The target is a cytidine and deoxycytidylate deaminase domain containing protein.

Target sequence (residues written without a prefix): MCQQHISAFVYDKRGRLLSSGQNSYIKTHPLQARIAAEVGEPHKVFLHAEVAALVKCDWDKAHRILVTRYNKQGKPLLAKPCKVCHQIIGMTNIKIVEHT

Starting antibody Fv (heavy chain H:, light chain L:, each numbered sequentially): VH: EVQLQESGPSLVKPSQTLSLTCSVTGDSVTTFHASWIRKFPGNKLEYMGYILLDGRTNYHPSLKSRISITRDTSKNQYYLQLNSVTTEDTATYYCASLLLNVWGAGTTVTVSS VL: DIVLTQSPATLSVTPGDSVSLSCRASQSVDYLLHWYQQKSHESPRLLIKYADELESGIPSRFSGSGSGTDFTLSINSVETEDFGMYFCQQGIQGLWTFGGGTKLEIK

Here is the predicted structure of the unmutated complex.
Amino acid sequence: MCQQHISAFVYDKRGRLLSSGQNSYIKTHPLQARIAAEVGEPHKVFLHAEVAALVKCDWDKAHRILVTRYNKQGKPLLAKPCKVCHQIIGMTNIKIVEHT
Amino acid sequence: EVQLQESGPSLVKPSQTLSLTCSVTGDSVTTFHASWIRKFPGNKLEYMGYILLDGRTNYHPSLKSRISITRDTSKNQYYLQLNSVTTEDTATYYCASLLLNVWGAGTTVTVSS
Amino acid sequence: DIVLTQSPATLSVTPGDSVSLSCRASQSVDYLLHWYQQKSHESPRLLIKYADELESGIPSRFSGSGSGTDFTLSINSVETEDFGMYFCQQGIQGLWTFGGGTKLEIK
Repeated sequence: MCQQHISAFVYDKRGRLLSSGQNSYIKTHPLQARIAAEVGEPHKVFLHAEVAALVKCDWDKAHRILVTRYNKQGKPLLAKPCKVCHQIIGMTNIKIVEHT
Repeated sequence: EVQLQESGPSLVKPSQTLSLTCSVTGDSVTTFHASWIRKFPGNKLEYMGYILLDGRTNYHPSLKSRISITRDTSKNQYYLQLNSVTTEDTATYYCASLLLNVWGAGTTVTVSS
Repeated sequence: DIVLTQSPATLSVTPGDSVSLSCRASQSVDYLLHWYQQKSHESPRLLIKYADELESGIPSRFSGSGSGTDFTLSINSVETEDFGMYFCQQGIQGLWTFGGGTKLEIK
């Protein structure tokens, strides 16, 4: 089983780190579950790194999010936010979405 | 099936506070999230803000100094307050689901002396 | 501030015609572009989400296409109940904005 290591980092306009998060294959979150159902992907209930970071920060200050993904060997992989996370990021004031 | 219904005054005087209620049936405000949208004369739509199932809010920057969106879990209702209204706040006000796939019928508010 | 420009402002057609409505964004909205219909004295109704996904219960004569800055709503064989206003809305950057609308009217 190849588990992905996804992390997300949220920064304010001044570049200060507001929060960070990691994905989980065990934990869920009500915001993610509700949005996943509403976007037509109700099976995507497990916590994504972006949601983990965003629920821990002040959305008024959130300006930039960086999403990183590495395989078990530590090599970077594409980490574009999925539809659920894209939708949730779009609910914030984030202007800059960066990913590996 | 979720249903939303707006209620409140149809006439508000300038400088007063506009207060509207959105009553929810078919879901709970603790597991639902809601938006407030208004339509001005001339068919321009404006997304005013929202409240999430955990109580987190976000507001349109031009309204941020005078808008408040809240909820009452015991009454299963959302509320919109807009302070210091002017005639430019005359509009039809809607509550809707966050992703705008469910809308209330709307309530028309006129701001006039 | 993302501006959505819809064209034409008014489109006059005969039932049975096929039409396309344009929405152009001032900067990329990726695929987070949604389409709504509003008839007189009714609330808006979601038609298309995420550029090209048909909302449940919407007739298949409606379709959406595009990505980035240039989007199209198509109606294949317009029916009499389709006349009204059509709005696009971007969902990529909060708080979200709407286009100015296109009025679809009977010729």

Every structure and binding effect described here is a computed prediction, not a measurement.

## Variant 1: H:53, L:50 and L:92

The mutations are L to M at position H:53, Y to R at L:50 and I to L at L:92. H:L53 rests against P30 and R34, L:Y50 contacts V39 and K83 and hydrogen-bonds to Q87, and L:I92 grazes G90.

Predicted affinity is far lower, with no reliable pose. One suspect is the arginine, whose positive charge would sit near K83.

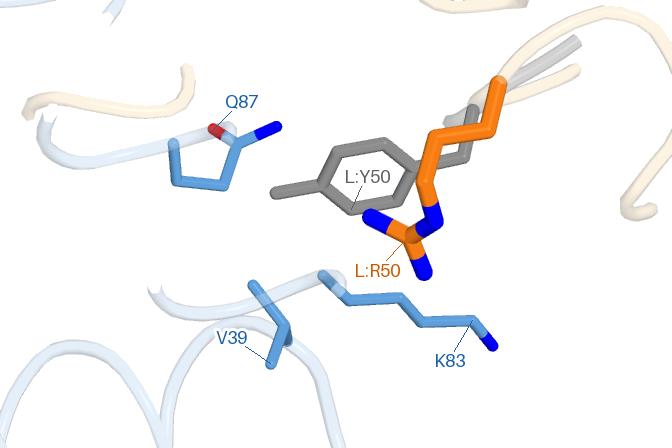
Y to R at L:50 near V39, K83 and Q87, with the old side chain gray, the new one orange and target residues blue. Here and below, any dashes link polar atoms that lie close in one sampled model; some don't hold up in repeat predictions, and the text doesn't count them.

## Variant 2: H:53 and L:94

L to Y at position H:53, beside P30 and R34, accompanies G to M at L:94, whose backbone hydrogen-bonds to G90 and T92.

Predicted binding is improved, making this the current lead. H:Y53 lies against P30 and L31, a greasy helical patch suited to a ring. L:M94 keeps the backbone bonds, adds one to K95 and touches M91 and T92. Either mutation could be responsible.

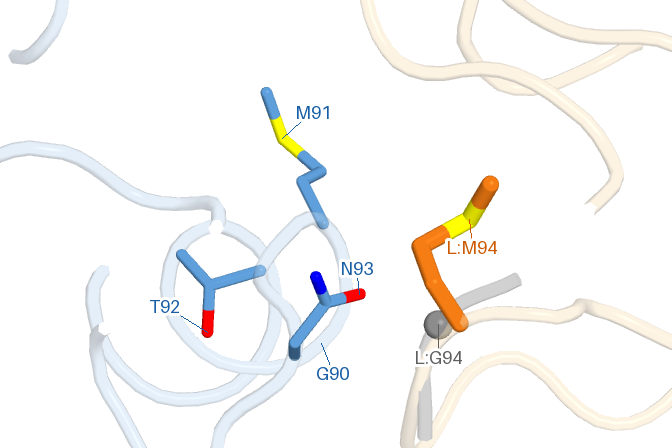
G to M at L:94, with G90, M91, T92 and N93.

## Variant 3: H:53 and L:32

Y to L at position H:53 removes the ring from P30 and L31, while L to N at L:32 replaces a leucine touching H86.

This is a much poorer predicted binder, without a dependable pose. The starting design docks with H:L53, so suspicion falls on the polar asparagine.

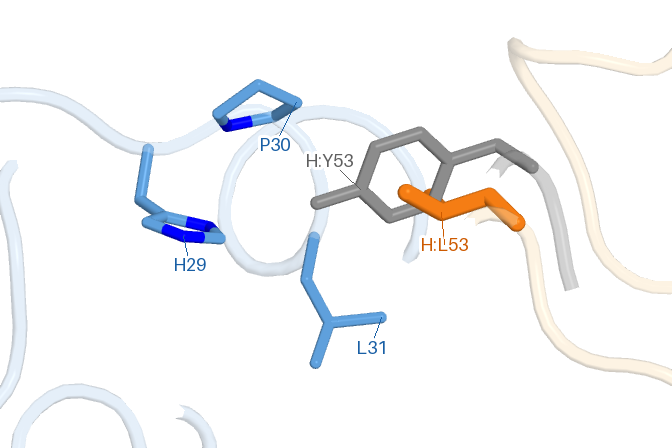
Y to L at H:53, laid onto the earlier pose beside H29, P30 and L31.

## Variant 4: H:56, H:99 and L:53

Here the mutations are R to S at position H:56, L to I at H:99 and E to K at L:53. H:R56 lies against W59, H:L99 meets E38 and Q87, and L:E53 forms a salt bridge with K83.

Predicted binding is sharply reduced, and the placement is uncertain. Turning a salt bridge into a pair of like charges is a plausible cause.

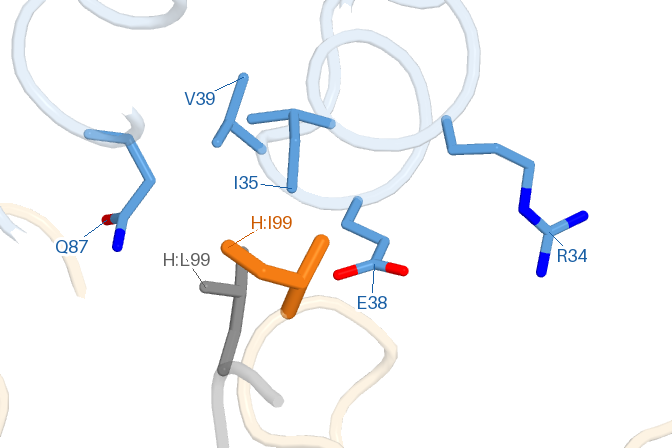
L to I at H:99, laid onto the earlier pose near E38, V39 and Q87.

## Variant 5: H:50 and L:31

Two tyrosines change: Y to N at position H:50 and Y to E at L:31. The first covers W59 and M91 and bonds to M91's backbone; the second touches K83 and hydrogen-bonds to H86.

Predicted affinity is much lower, and no trustworthy pose emerges. Glutamate might pair with K83, but apparently cannot make up for the two lost rings.

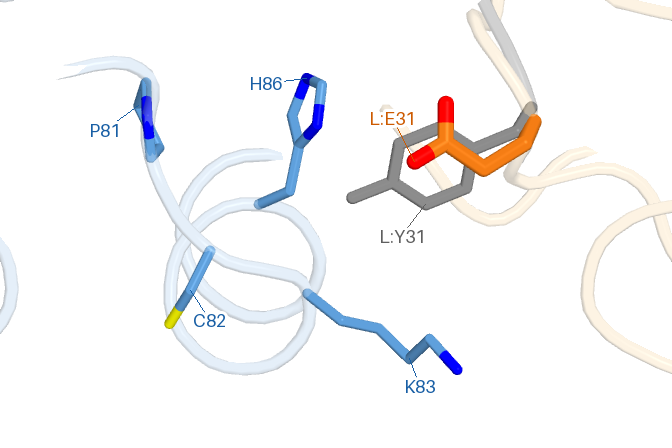
Y to E at L:31, laid onto the earlier pose near K83 and H86.

## Variant 6: H:56 and L:50

R to A at position H:56 shortens the side chain on W59. Y to R at L:50 replaces the ring serving V39, K83 and Q87.

The result is a far poorer predicted binder with no settled pose. Lost cover on W59 and repulsion from K83 could both contribute.

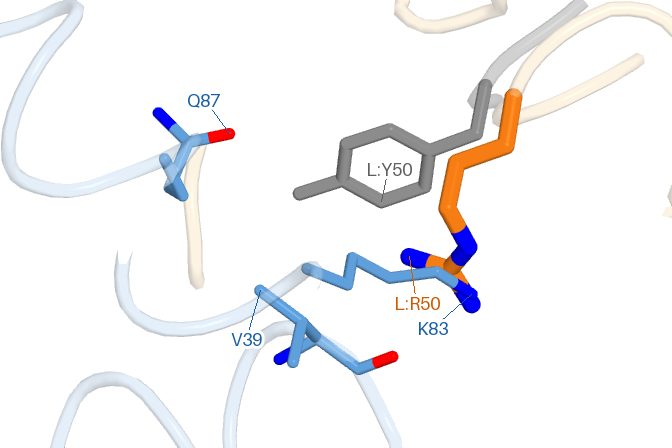
Y to R at L:50, laid onto the earlier pose with V39, K83 and Q87.

## Variant 7: H:99, L:31 and L:93

This variant combines L to V at position H:99 (touching E38 and Q87), Y to R at L:31 (K83 and H86) and Q to K at L:93 (hydrogen-bonded to K95).

Predicted binding is greatly reduced, and the docking is unreliable. Both new positive charges would face target lysines, and valine has less reach than leucine.

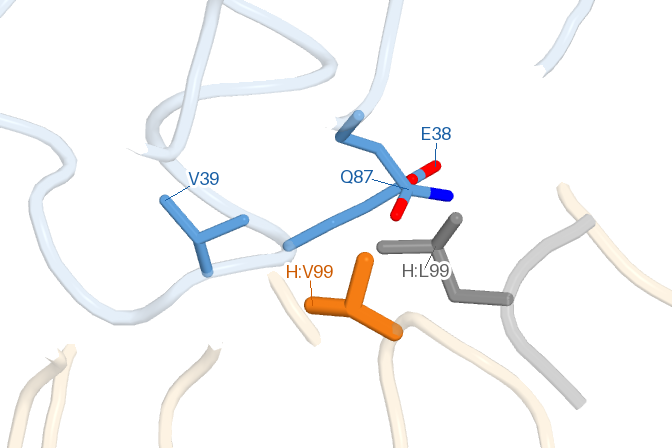
L to V at H:99, with E38, V39 and Q87.

## Variant 8: L:32, L:92 and L:95

The mutations are L to F at position L:32, I to F at L:92 and L to P at L:95. L:L32 touches H86, L:I92 only brushes H86 and G90, and L:L95 has no consistent contact.

Predicted affinity is higher, and all three join the current lead. L:F32 spans H86 and Q87, L:F92 settles against H86, and L:P95 skims K95. The rings probably cover this helix better, while proline may stiffen CDR-L3. The gain comes even though H:D27 loses its salt bridge to R34.

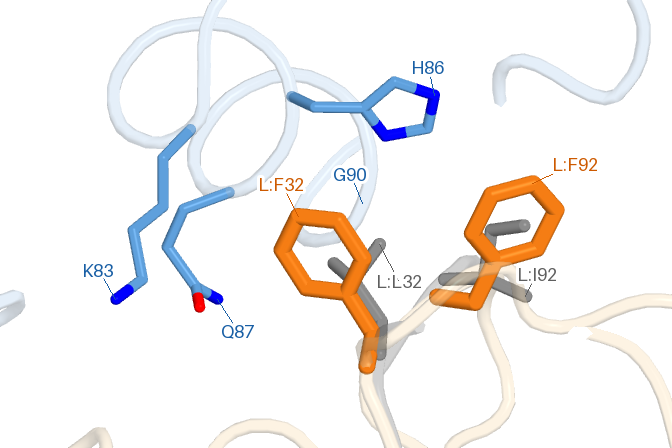
L to F at L:32 and I to F at L:92, with K83, H86, Q87 and G90.

## Variant 9: H:50, H:99 and L:31

Three arginines arrive: Y to R at position H:50, L to R at H:99 and Y to R at L:31. The old residues contact M91, E38 with Q87, and K83, respectively.

Predicted affinity falls far lower, leaving no credible pose. Burying so much charge is probably costly, even with E38 as a possible partner.

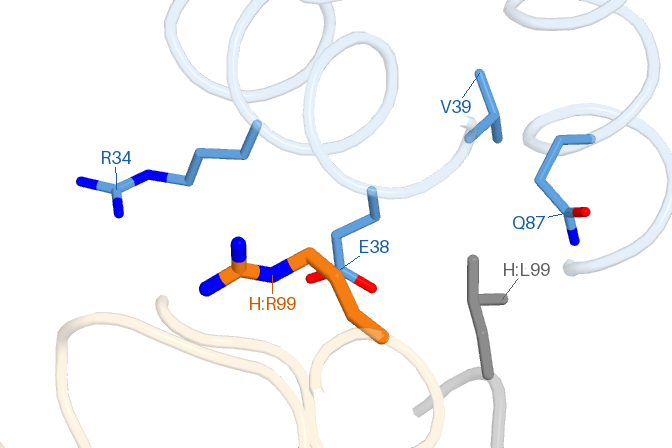
L to R at H:99, laid onto the earlier pose near R34, E38, V39 and Q87.

## Variant 10: H:58 and L:50

N to R at position H:58 replaces a residue hydrogen-bonded to N93 and the M91 backbone. Y to N at L:50 replaces the ring at V39, K83 and Q87.

Predicted binding is strongly reduced. H:R58 keeps its bonds and adds a salt bridge to D60, but L:N50 loses Q87 and hardly reaches V39 or K83. The missing tyrosine is the likelier culprit, as every variant lacking it fares badly.

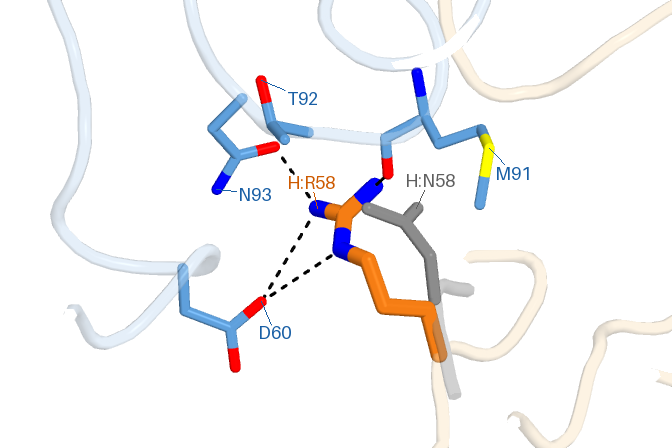
N to R at H:58, with D60, M91, T92 and N93.

## Variant 11: H:58 and L:94

N to L at position H:58 gives up the hydrogen bonds to M91 and N93. M to G at L:94 removes a side chain touching M91.

This is a better predicted binder and becomes the current lead. H:L58 nestles against W59, D60 and T92, while L:G94 bonds through its backbone to G90 and K95. Elsewhere, H:Y50 regains W59 and L:F92 gains a backbone bond to H86. Nonpolar packing may suit H:58, though the two mutations cannot be separated.

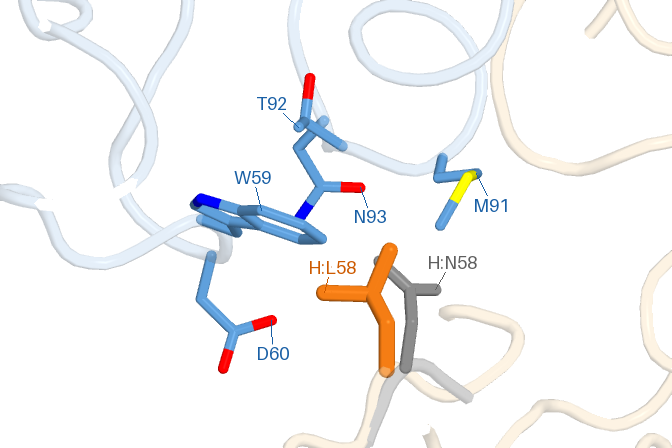
N to L at H:58, with W59, D60, M91, T92 and N93.

## Variant 12: L:30 and L:95

D to Y at position L:30 replaces an aspartate now salt-bridged to K80, and P to M at L:95 replaces the proline skimming K95.

Predicted affinity is substantially lower. L:Y30 finds no lasting partner, L:M95 still only grazes K95, and L:F92 loses its bond to H86. The broken charge pair and a looser loop may both matter.

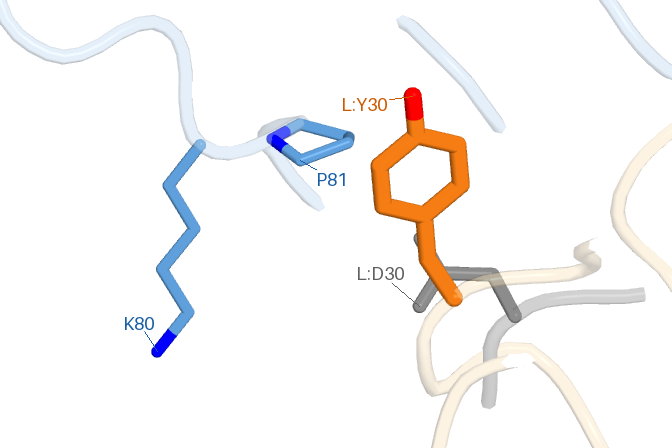
D to Y at L:30, with K80 and P81.

## Variant 13: H:33, L:30 and L:32

The mutations are H to K at position H:33, D to Y at L:30 and F to W at L:32. H:H33 hydrogen-bonds to E38, L:D30 pairs with K80, and L:F32 covers K83, H86 and Q87.

A much poorer predicted binder results. L:W32 keeps the same neighbors, but neither H:K33 nor L:Y30 holds a contact, so the lost polar pairings seem the likelier cause.

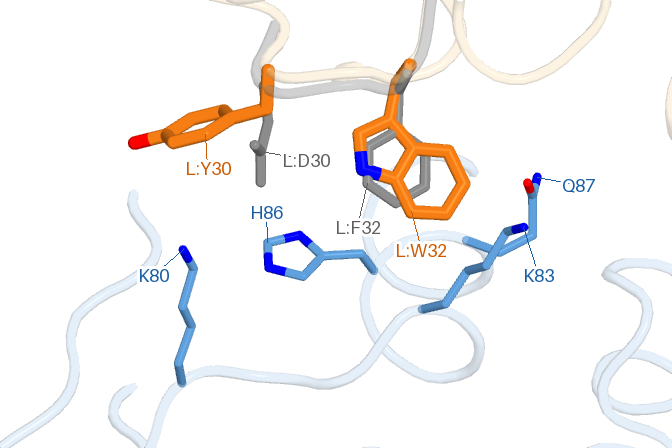
F to W at L:32 and D to Y at L:30, with K80, K83, H86 and Q87.

## Variant 14: H:33 and H:98

H to I at position H:33 replaces the partner of E38, and L to Y at H:98 enlarges a residue touching M91.

Predicted binding is reduced. H:Y98 keeps M91, reaches I35 and hydrogen-bonds to Q87, whereas H:I33 only brushes R34 and I35. Losing the E38 bond may outweigh the added contacts.

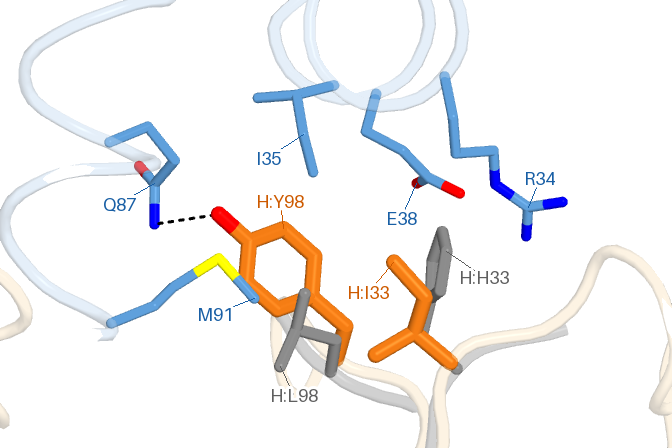
L to Y at H:98 and H to I at H:33, with R34, I35, E38, Q87 and M91.

## Variant 15: H:58 and L:31

Both side chains grow: L to Y at position H:58, which contacts W59, D60 and T92, and Y to W at L:31, which contacts K83.

Predicted affinity is far lower. H:Y58 leaves W59 and skims M91, T92 and N93, L:W31 hardly meets K83, and H:Y50 also slips off W59. The larger rings appear to fit poorly.

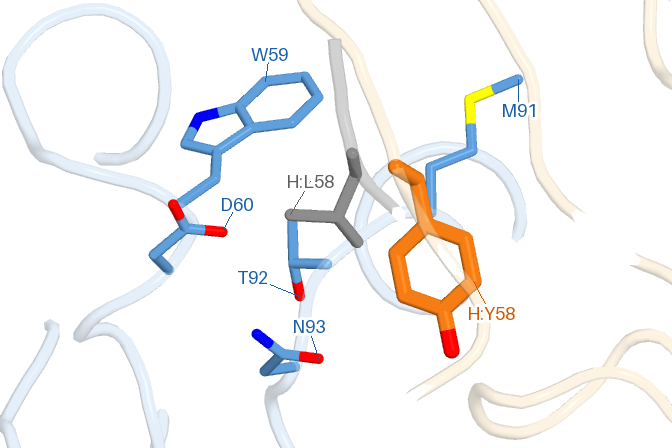
L to Y at H:58, with W59, D60, M91, T92 and N93.

## Variant 16: H:31 and H:56

T to V at position H:31 alters a residue with a backbone hydrogen bond to R34. R to W at H:56 swaps the side chain on W59.

This is a poorer predicted binder. H:W56 still meets W59, and H:V31 touches R34 without the bond. Backbone bonds from H:Y53 to L31 and L:F92 to H86 also disappear, suggesting a shifted fit.

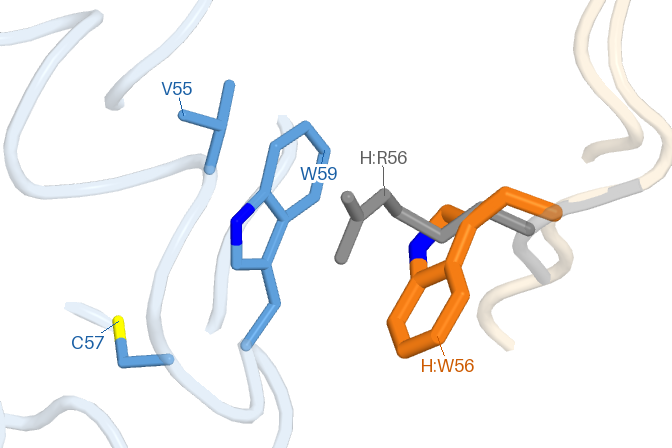
R to W at H:56, with V55, C57 and W59.

## Variant 17: H:58 and L:96

L to Q at position H:58 changes the residue against W59, D60 and T92. W to Y at L:96 changes a ring that covers G90 and M91 and bonds to G90's backbone.

Predicted binding is greatly reduced. H:Q58 retains only W59, while L:Y96 bonds to Q87 instead and leaves M91. Thinner packing around M91 and T92 probably explains the drop.

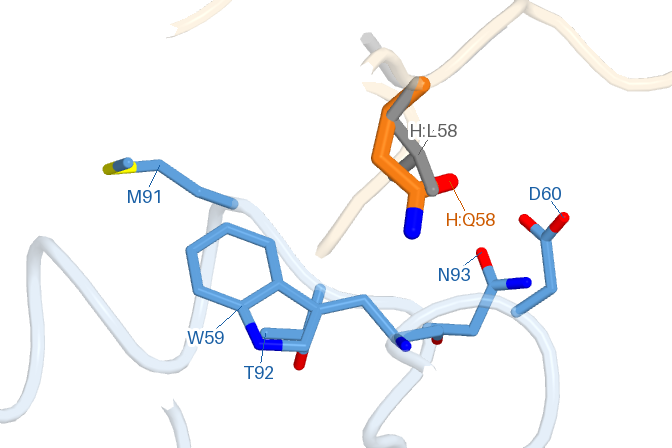
L to Q at H:58, with W59, D60, M91, T92 and N93.

## What the target favors

Variant 11 is the best design overall and a far better predicted binder than the start, with a confidently modelled interface. It carries H:Y53, H:L58, L:F32, L:F92 and L:P95, with glycine restored at L:94.

Final sequence: VH: EVQLQESGPSLVKPSQTLSLTCSVTGDSVTTFHASWIRKFPGNKLEYMGYILYDGRTLYHPSLKSRISITRDTSKNQYYLQLNSVTTEDTATYYCASLLLNVWGAGTTVTVSS VL: DIVLTQSPATLSVTPGDSVSLSCRASQSVDYFLHWYQQKSHESPRLLIKYADELESGIPSRFSGSGSGTDFTLSINSVETEDFGMYFCQQGFQGPWTFGGGTKLEIK

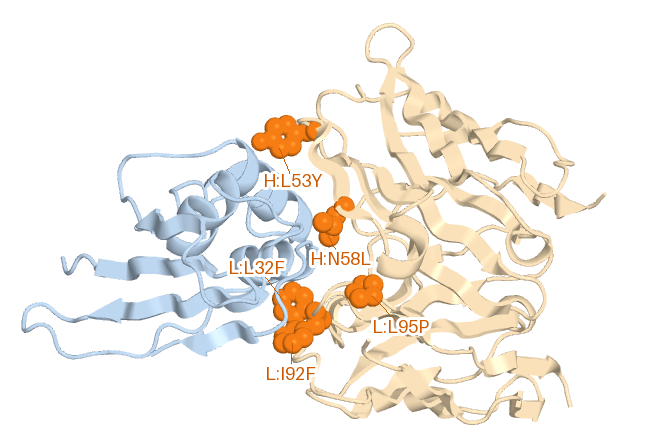
The final complex, with the target pale blue, the binder pale orange and side chains differing from the start as orange spheres.

Because mutations arrive in groups, preferences at single positions are inferences. The predictions favor close nonpolar cover of W59 and M91, supplied together by H:Y50, H:L52, H:L58, H:L98 and L:W96, with a long side chain at H:56. They favor rings along the helix bearing K83, H86 and Q87, from L:Y31, L:F32, L:Y50 and L:F92, and a tyrosine at H:53 over P30 and L31.

Around these sit the polar partners: L:D30 for K80, L:E53 for K83, H:K64 for D60, H:H33 for E38 and L:Q93 for K95. L:G94 works through its backbone, and H:99 fares best as leucine.

The predictions disfavor positive charges facing the target's lysines, small polar or charged replacements for the interface tyrosines, and extra bulk at H:58 or L:31. A new salt bridge or hydrogen bond is no guarantee of better predicted binding when an established contact is lost alongside it.